# Nanobody design against a barstar family protein

The target is a barstar family protein from Brevundimonas sp.

Target sequence: MPLRLEIESGKIDGLEDVHDLVAELPGLPIWFGRNLDALSELAYFVKEPLDIVLINSSALERRLGRRDYKALMSTLEDIRDSPNDDPNWQPVTLTLTPLRR

Starting nanobody, numbered sequentially along the chain: QVQLVETGGGLVQAGGSLRLSCAASGNFSGNNPMGWFRQAPGKQRELVAAINSAGRTEYADSVKGRFTISRDNTKGSVYLQMNSLKPEDTAVYYCAALEFMYFKKGKEYWGRGTQVTVSS

Backbone model:
């Protein structure tokens, strides 16, 4: 079963909340960095395929502000779109779900 | 700019207890991974305990069951409760915050250290 990282926009008040969710992922080093550069390497450190799901994604920019939102989305899209030949690099999917209503 | 400051070191009799504190400030949110290392004379610096924002911990085998690492999310502080102290725990204890990355160089922050001396 793939690992699942759920980023629920209604529970996000800043990038620190995203880093908290990442820190809960099983198998990561204790010292895994709390920054977007470290996040860009997430596919290397997980031990199995990863599904990243942004829930209520239409609200995320308001929750983070434009600058942090753009930085986060660029990082996540780069992970999805930049597979690596390293045998440790796991496949990553990125799914956005808009607000229901 | 990150500043790490250790307090709580000192002299204690074997079997005693001591609590180390480390305060982090600046742009360091207090949720970054943090931990304690120690170095005794003539020995290499070694990990004692580490904790991340999810509460996951790691301990050196030599301190498991005796030492407890904890953190205060509101103050950006990390603590090391040291119980059942032994003379072999005598060392300078350093607070550290390390940003581990594989392809990019992570930042390292170290405190100045605090002396712990355990007399028999």
């Amino acid at each position: 079963m793939p690992l699942r990282l759920e980023i629920e926009s209604g529970k996000i008040d800043g990038l620190e909340d995203v880093h908290d969710l990442v820190a809960e992922l099983p198998g990561l080093p204790i010292w895994f960095g709390r920054n977007l550069d470290a996040l860009s390497e997430l596919a290397y450190f997980v031990k199995e395929p990863l599904d990243i799901v942004l829930i209520n994604s239409s609200a995320l920019e308001r929750r983070l502000g434009r600058r942090d939102y753009k930085a986060l989305m660029s990082t996540l899209e780069d992970i999805r779109d930049s597979p690596n030949d390293d045998p440790n690099w796991q496949p990553v999917t990125l799914t956005l779900t808009p607000l229901r209503r | 700019q990150v500043q790490l400051v250790e307090t709580g070191g000192g002299l204690v009799q074997a079997g005693g207890s001591l609590r180390l504190s480390c305060a982090a400030s600046g742009n360091f949110s207090g949720n970054n991974p943090m931990g304690w290392f120690r170095q005794a004379p003539g020995k290499q610096r070694e990990l004692v305990a580490a904790i991340n924002s999810a509460g996951r911990t790691e301990y050196a085998d030599s301190v498991k069951g005796r030492f407890t690492i904890s953190r205060d999310n509101t103050k950006g502080s990390v603590y090391l409760q040291m119980n059942s102290l032994k003379p072999e725990d005598t060392a300078v204890y350093y607070c550290a915050a390390l940003e581990f990355m594989y392809f990019k160089k992570g930042k390292e922050y170290w405190g100045r250290g605090t002396q712990v001396t355990v007399s028999s």

All structures and outcomes here are model predictions, and none has been tested experimentally.

## The CDR3 loop

The first design changes the binder's CDR3 with F100→Y/F103→R. The starting nanobody, which is the baseline, has no reliable placement on the target, so neither phenylalanine has known partners. The pair is predicted to be deleterious. The placement stays uncertain, leaving no contacts to explain the result.

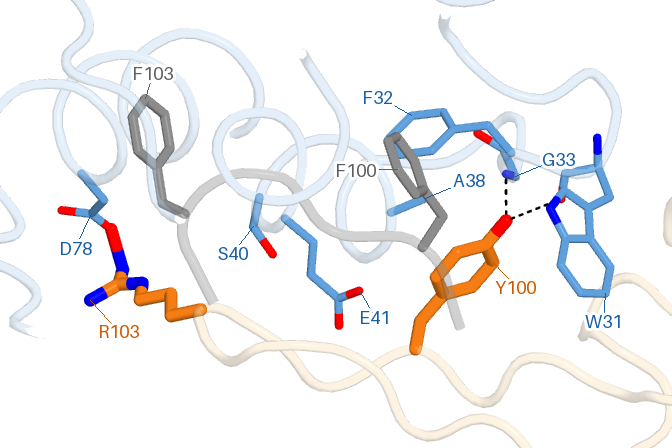
F100→Y/F103→R near target W31, F32 and E41, with the old binder laid onto the new pose; in close-ups, old side chains are gray, new ones orange and target residues blue. In every panel, a dashed line is a polar contact in that particular model; the discussion ignores those that don't recur across predictions.

Next, R56→N/L98→Y/F100→R alters CDR2 and CDR3, again at positions without established contacts. This too is predicted to be deleterious. No dependable pose emerges to suggest why, and the starting sequence remains the baseline.

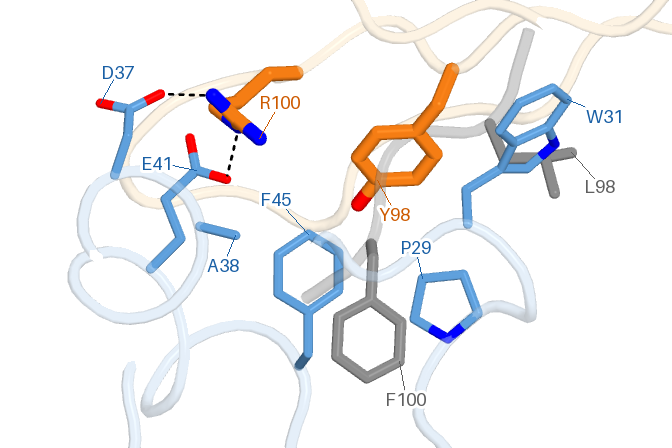
F100→R and L98→Y near target W31, D37 and E41, with the old binder laid onto the new pose.

F100→Y/M101→L/G106→M replaces three CDR3 residues whose partners are likewise unknown. The combination is predicted to be beneficial and becomes the baseline. A defined pose appears, with binder Y100 forming backbone-to-backbone hydrogen bonds to target W31 and G33, resting against target F32 and F45, and hydrogen bonding to target E41. Binder L101 bonds through its backbone to that of target A38, and binder M106 lies against target W31. Tyrosine plausibly suits this mixed aromatic and acidic patch, but it also featured in the first design, so it cannot take the credit alone.

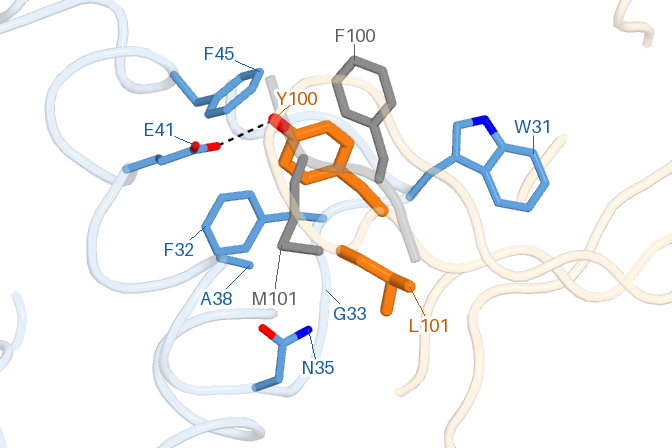
F100→Y and M101→L with target W31, F32, G33, A38, E41 and F45.

## The target's L25–R34 loop

In the baseline, binder R56 contacts target E24, L25 and I30 and hydrogen bonds to the backbone of target L25 and L28. Binder L98 meets target W31, and the backbone of binder F103 bonds to target E41. Changing all three, R56→K/L98→E/F103→I, is predicted to be strongly deleterious. The pose becomes unreliable. Lysine cannot reproduce arginine's spread of hydrogen bond donors, and glutamate puts a charge beside an aromatic ring, so either could be responsible.

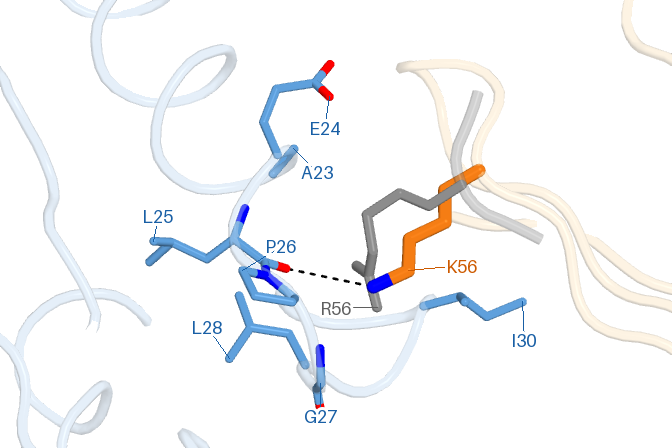
R56→K with target E24, L25, L28 and I30.

R56→K/F103→N disturbs the same contacts with the target loop and E41 while keeping binder L98. The prediction is again strongly deleterious, with no trustworthy pose. The shared lysine suggests that positive charge is insufficient at position 56, although both designs also change position 103.

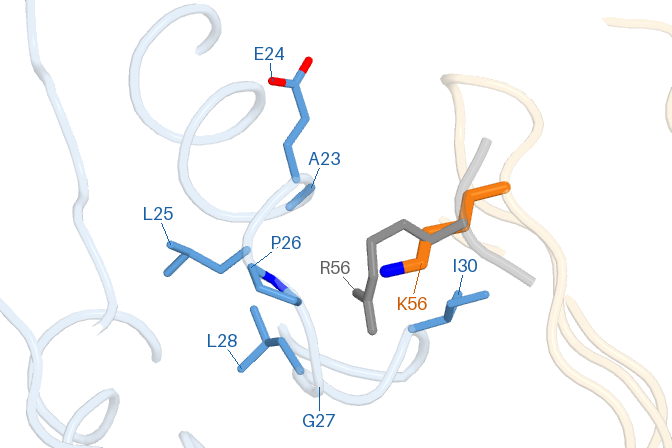
R56→K beside target A23, E24, L25 and L28.

N31→R/P33→F/M106→D brings in CDR1. Binder N31 lies against target R34, binder P33 against target I30 and W31, and binder M106 against target W31. The design is predicted to be strongly deleterious, and its placement is uncertain. Repulsion between arginines, crowding by phenylalanine and the loss of a nonpolar partner for the tryptophan are all possible causes.

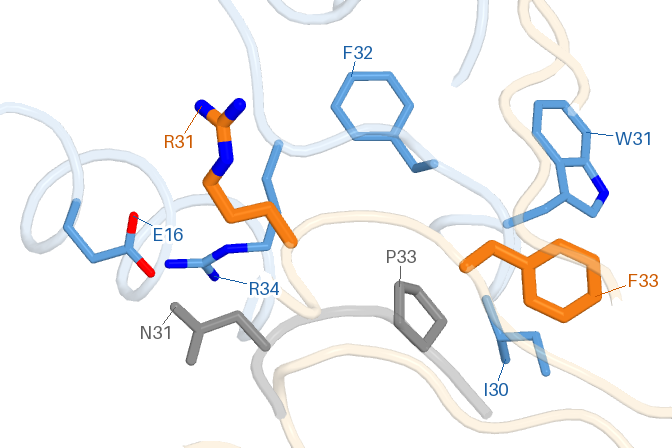
P33→F and N31→R with target I30, W31 and R34.

S53→A/L98→I modifies the binder serine that hydrogen bonds to target R34 and the leucine beside target W31. These mutations are predicted to be deleterious, and the model no longer settles on a pose. Alanine lacks the hydroxyl and isoleucine branches closer to the backbone, so either polar bonding or fit may suffer.

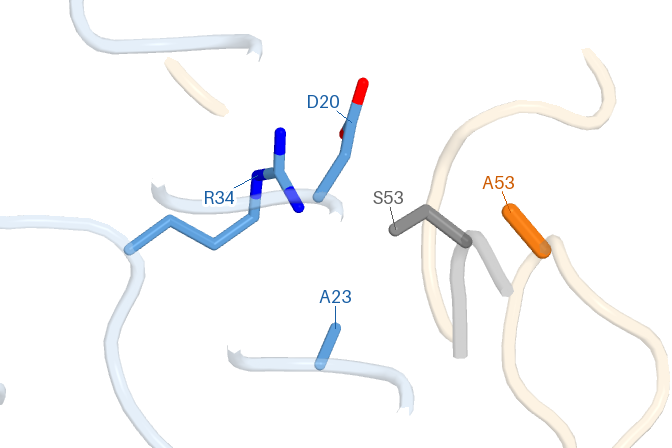
S53→A with target D20, A23 and R34.

## The target's acidic helices

E99→N/Y102→G changes two CDR3 residues. Binder E99 touches target G33 and hydrogen bonds to the backbone of target R34, while binder Y102 leans on target D37. The result is predicted to be beneficial, giving a new baseline. N99 keeps the hydrogen bond, and G102 only grazes target D37, A38 and E41. Binder Y100 gains a backbone hydrogen bond to target N35 and binder F103 reaches target D37, while binder L101 loses its bond to target A38. Removing bulk and a negative charge may let CDR3 settle against this acidic surface.

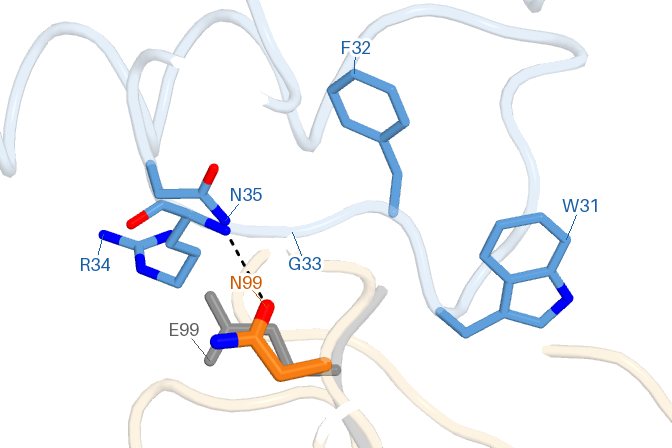
E99→N with target G33, R34 and N35.

A54→V/F103→R follows. Binder A54 sits against target A23 and E24, and binder F103 touches target D37 while its backbone bonds to target E41. This pair is predicted to be beneficial and is carried forward. V54 extends its contact to target D20, and R103 forms a salt bridge with target D37 while keeping the backbone bond. Binder R56 adds a hydrogen bond to the backbone of target A23, and binder N99 loses its bond to target R34. Fuller packing and complementary charge could each contribute.

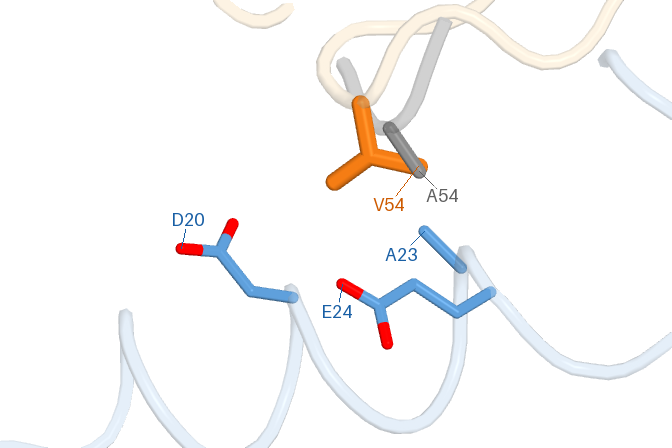
A54→V with target D20, A23 and E24.

R56→Q/Y100→W replaces the binder arginine that bonds to the backbone of target A23, L25 and L28, and the tyrosine that engages target W31, F32, G33, N35, E41 and F45. The change is predicted to be strongly deleterious. A pose survives, but Q56 only brushes target A23 and I30. W100 contacts target F32, A38 and F45 and keeps the bond to N35, but loses those to W31, G33 and E41. The salt bridge from binder R103 and the contact from binder M106 to target W31 also disappear. The new packing elsewhere apparently cannot offset so many lost hydrogen bonds.

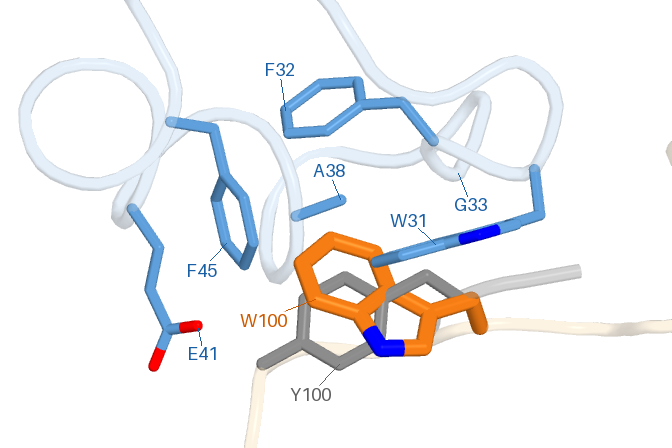
Y100→W with target W31, F32, G33, A38, E41 and F45.

## Around target R34 and D37

S53→R/R56→H alters the binder's hydrogen bond to target R34 and its hold on the target's A23–L28 backbone. It is predicted to be strongly deleterious, leaving no credible pose. R53 would bring like charge toward target R34, and histidine, like lysine and glutamine, probably cannot match the arginine's reach and bonding pattern.

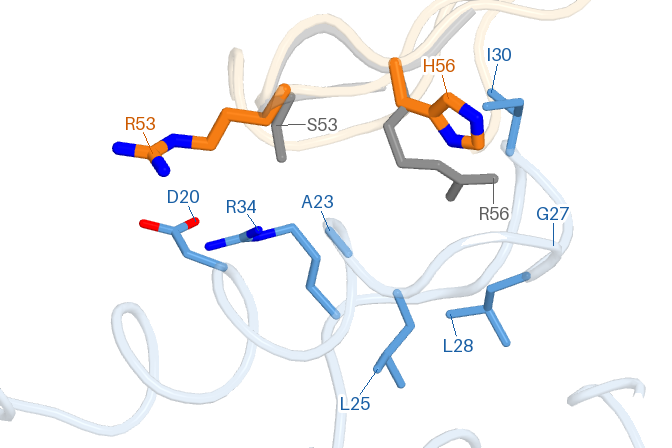
R56→H and S53→R near target A23, L25, L28 and R34, with the variant laid onto the earlier design's pose.

In S29→L/R103→G, binder S29 has no consistent partner, whereas binder R103 makes the salt bridge with target D37 and the backbone bond to target E41. The effect is predicted to be neutral, so the baseline stands. L29 finds no partner either, and G103 keeps only the backbone bond. The salt bridge therefore seems dispensable, which hints that V54 mattered more in the earlier pairing.

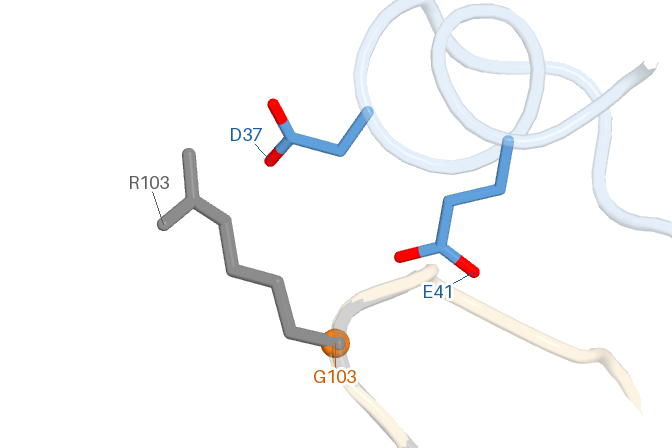
R103→G with target D37 and E41.

N31→D/P33→A returns to CDR1, where binder N31 now just skims target R34 and binder P33 contacts target I30 and W31. These mutations are predicted to be beneficial and join the baseline. D31 forms a salt bridge with target R34, despite lying near the like-charged target E16. A33 retains the contact with target I30 but not W31. The charge pairing is a plausible reason, consistent with the poor showing of the design carrying binder R31, though the alanine may also help.

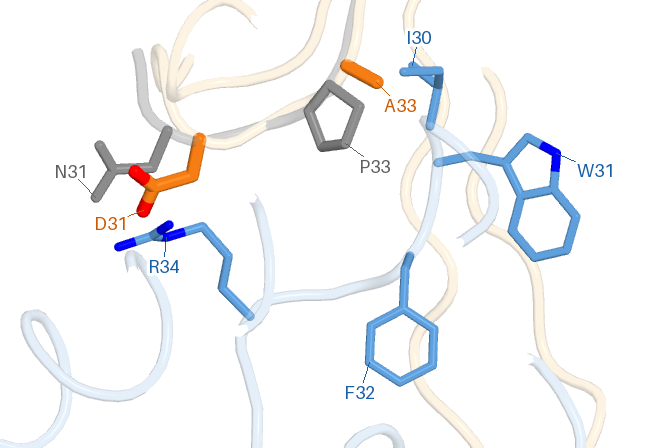
P33→A and N31→D with target I30, W31 and R34.

## Around target I30 and the CDR2 loop

A50→V/T57→W enlarges binder A50, which contacts target I30, and binder T57, which only grazes it. The design is predicted to be neutral and is not kept. Both new residues meet target I30 much as before, and binder R56 loses its packing against target L28. The added bulk appears to find nothing further to grip.

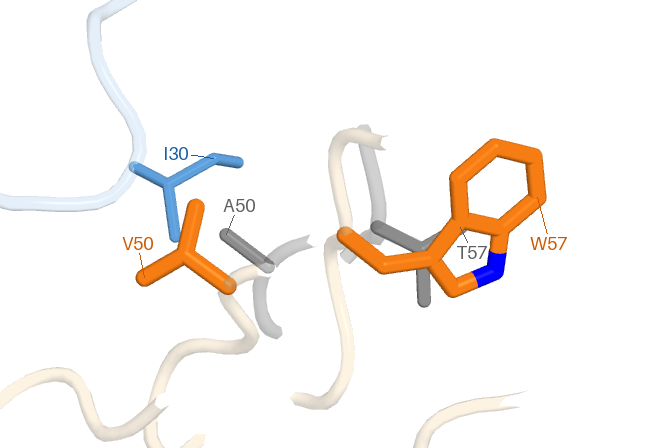
A50→V/T57→W with target I30.

A33→I/L98→T changes the binder residues lying against target I30 and W31, respectively. Here the prediction is strongly deleterious, and the pose cannot be trusted. Isoleucine may crowd position 33, as phenylalanine might have, while threonine offers the tryptophan less nonpolar surface than leucine does.

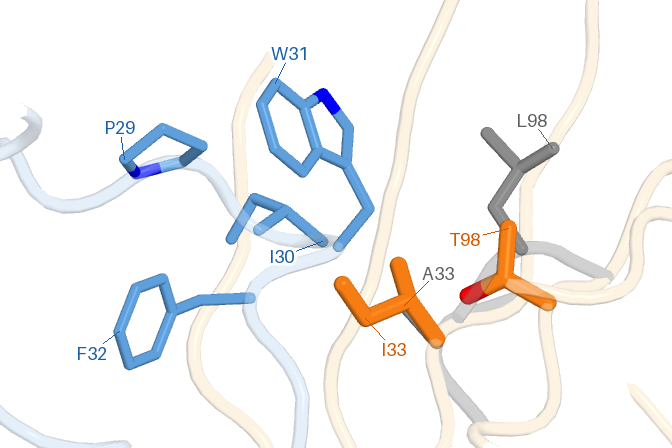
A33→I/L98→T near target I30 and W31, with the variant laid onto the earlier design's pose.

S53→E/V54→L/G102→N involves the binder's hydrogen bond to target R34, its packing against target D20, A23 and E24, and its light contact with target D37, A38 and E41. The set is predicted to be strongly deleterious, with no reliable placement. All three side chains grow, so crowding is possible. Glutamate could pair with target R34, but might also be repelled by target D20.

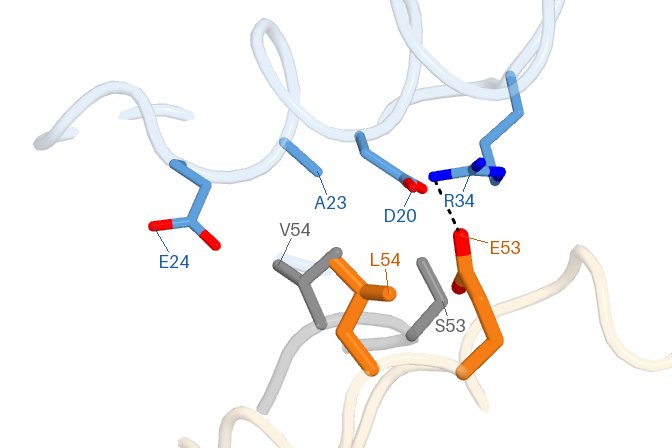
V54→L and S53→E with target D20, A23, E24 and R34.

With N32→Y/E58→D/K104→G, binder N32 and K104 have no lasting target contacts, and binder E58 only brushes target I30. The combination is predicted to be beneficial and becomes the baseline. D58 sits more fully against target I30, G104 lightly meets target E41, and Y32 still has no partner. These small contact changes do not clearly explain the gain.

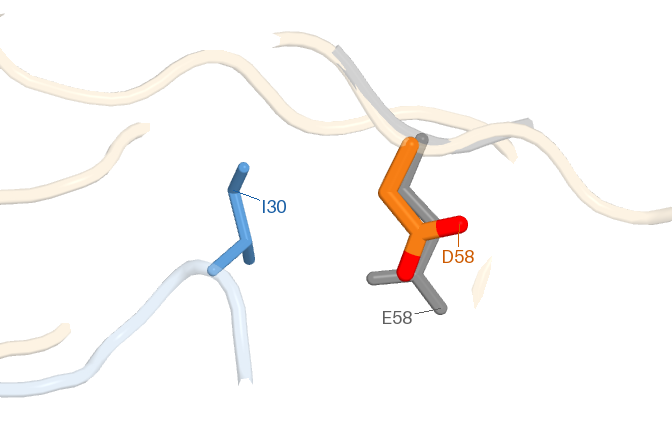
E58→D with target I30.

## What the target wants from a binder

That last baseline is the best design overall, predicted to be far better than the start and to have a well-defined interface.

Final sequence: QVQLVETGGGLVQAGGSLRLSCAASGNFSGDYAMGWFRQAPGKQRELVAAINSVGRTDYADSVKGRFTISRDNTKGSVYLQMNSLKPEDTAVYYCAALNYLGRGKMKEYWGRGTQVTVSS

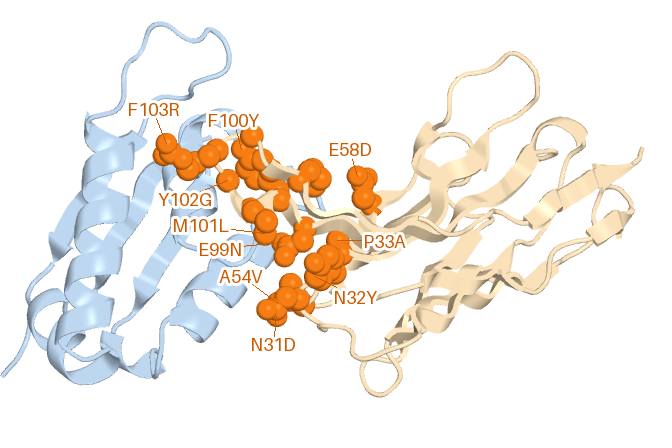
The whole final complex, with the target pale blue, the binder pale orange and side chains that differ from the start as orange spheres.

The predictions favor a binder that grips the target's L25–N35 loop and the helices on either side. Binder R56 and Y100 appear to carry the interface. The arginine bonds to the backbone of target A23, L25 and L28. The tyrosine pairs its backbone with that of target W31 and G33, lies among the target's aromatic residues and hydrogen bonds to target E41.

Around these, the predictions favor nonpolar binder residues L98 and M106 against target W31, a small residue at binder position 33 beside target I30 and W31, and binder V54 on the D20–E24 helix. Binder A50, N52 and D58 also surround target I30, and N52 bonds to the backbone of target A23. Target R34 is best met by the acidic binder D31 and the small hydroxyl of binder S53. In CDR3, the favored design has glycine at 102 and 104, while position 103 seems to contribute mainly through its backbone.

The predictions argue against replacing binder R56, S53 or L98, against tryptophan at position 100, against bulk at 33, and against positive charge facing target R34. Extra bulk at 50 and 57 brings no predicted gain. Because every design changes several residues together, these preferences for individual positions remain inferences.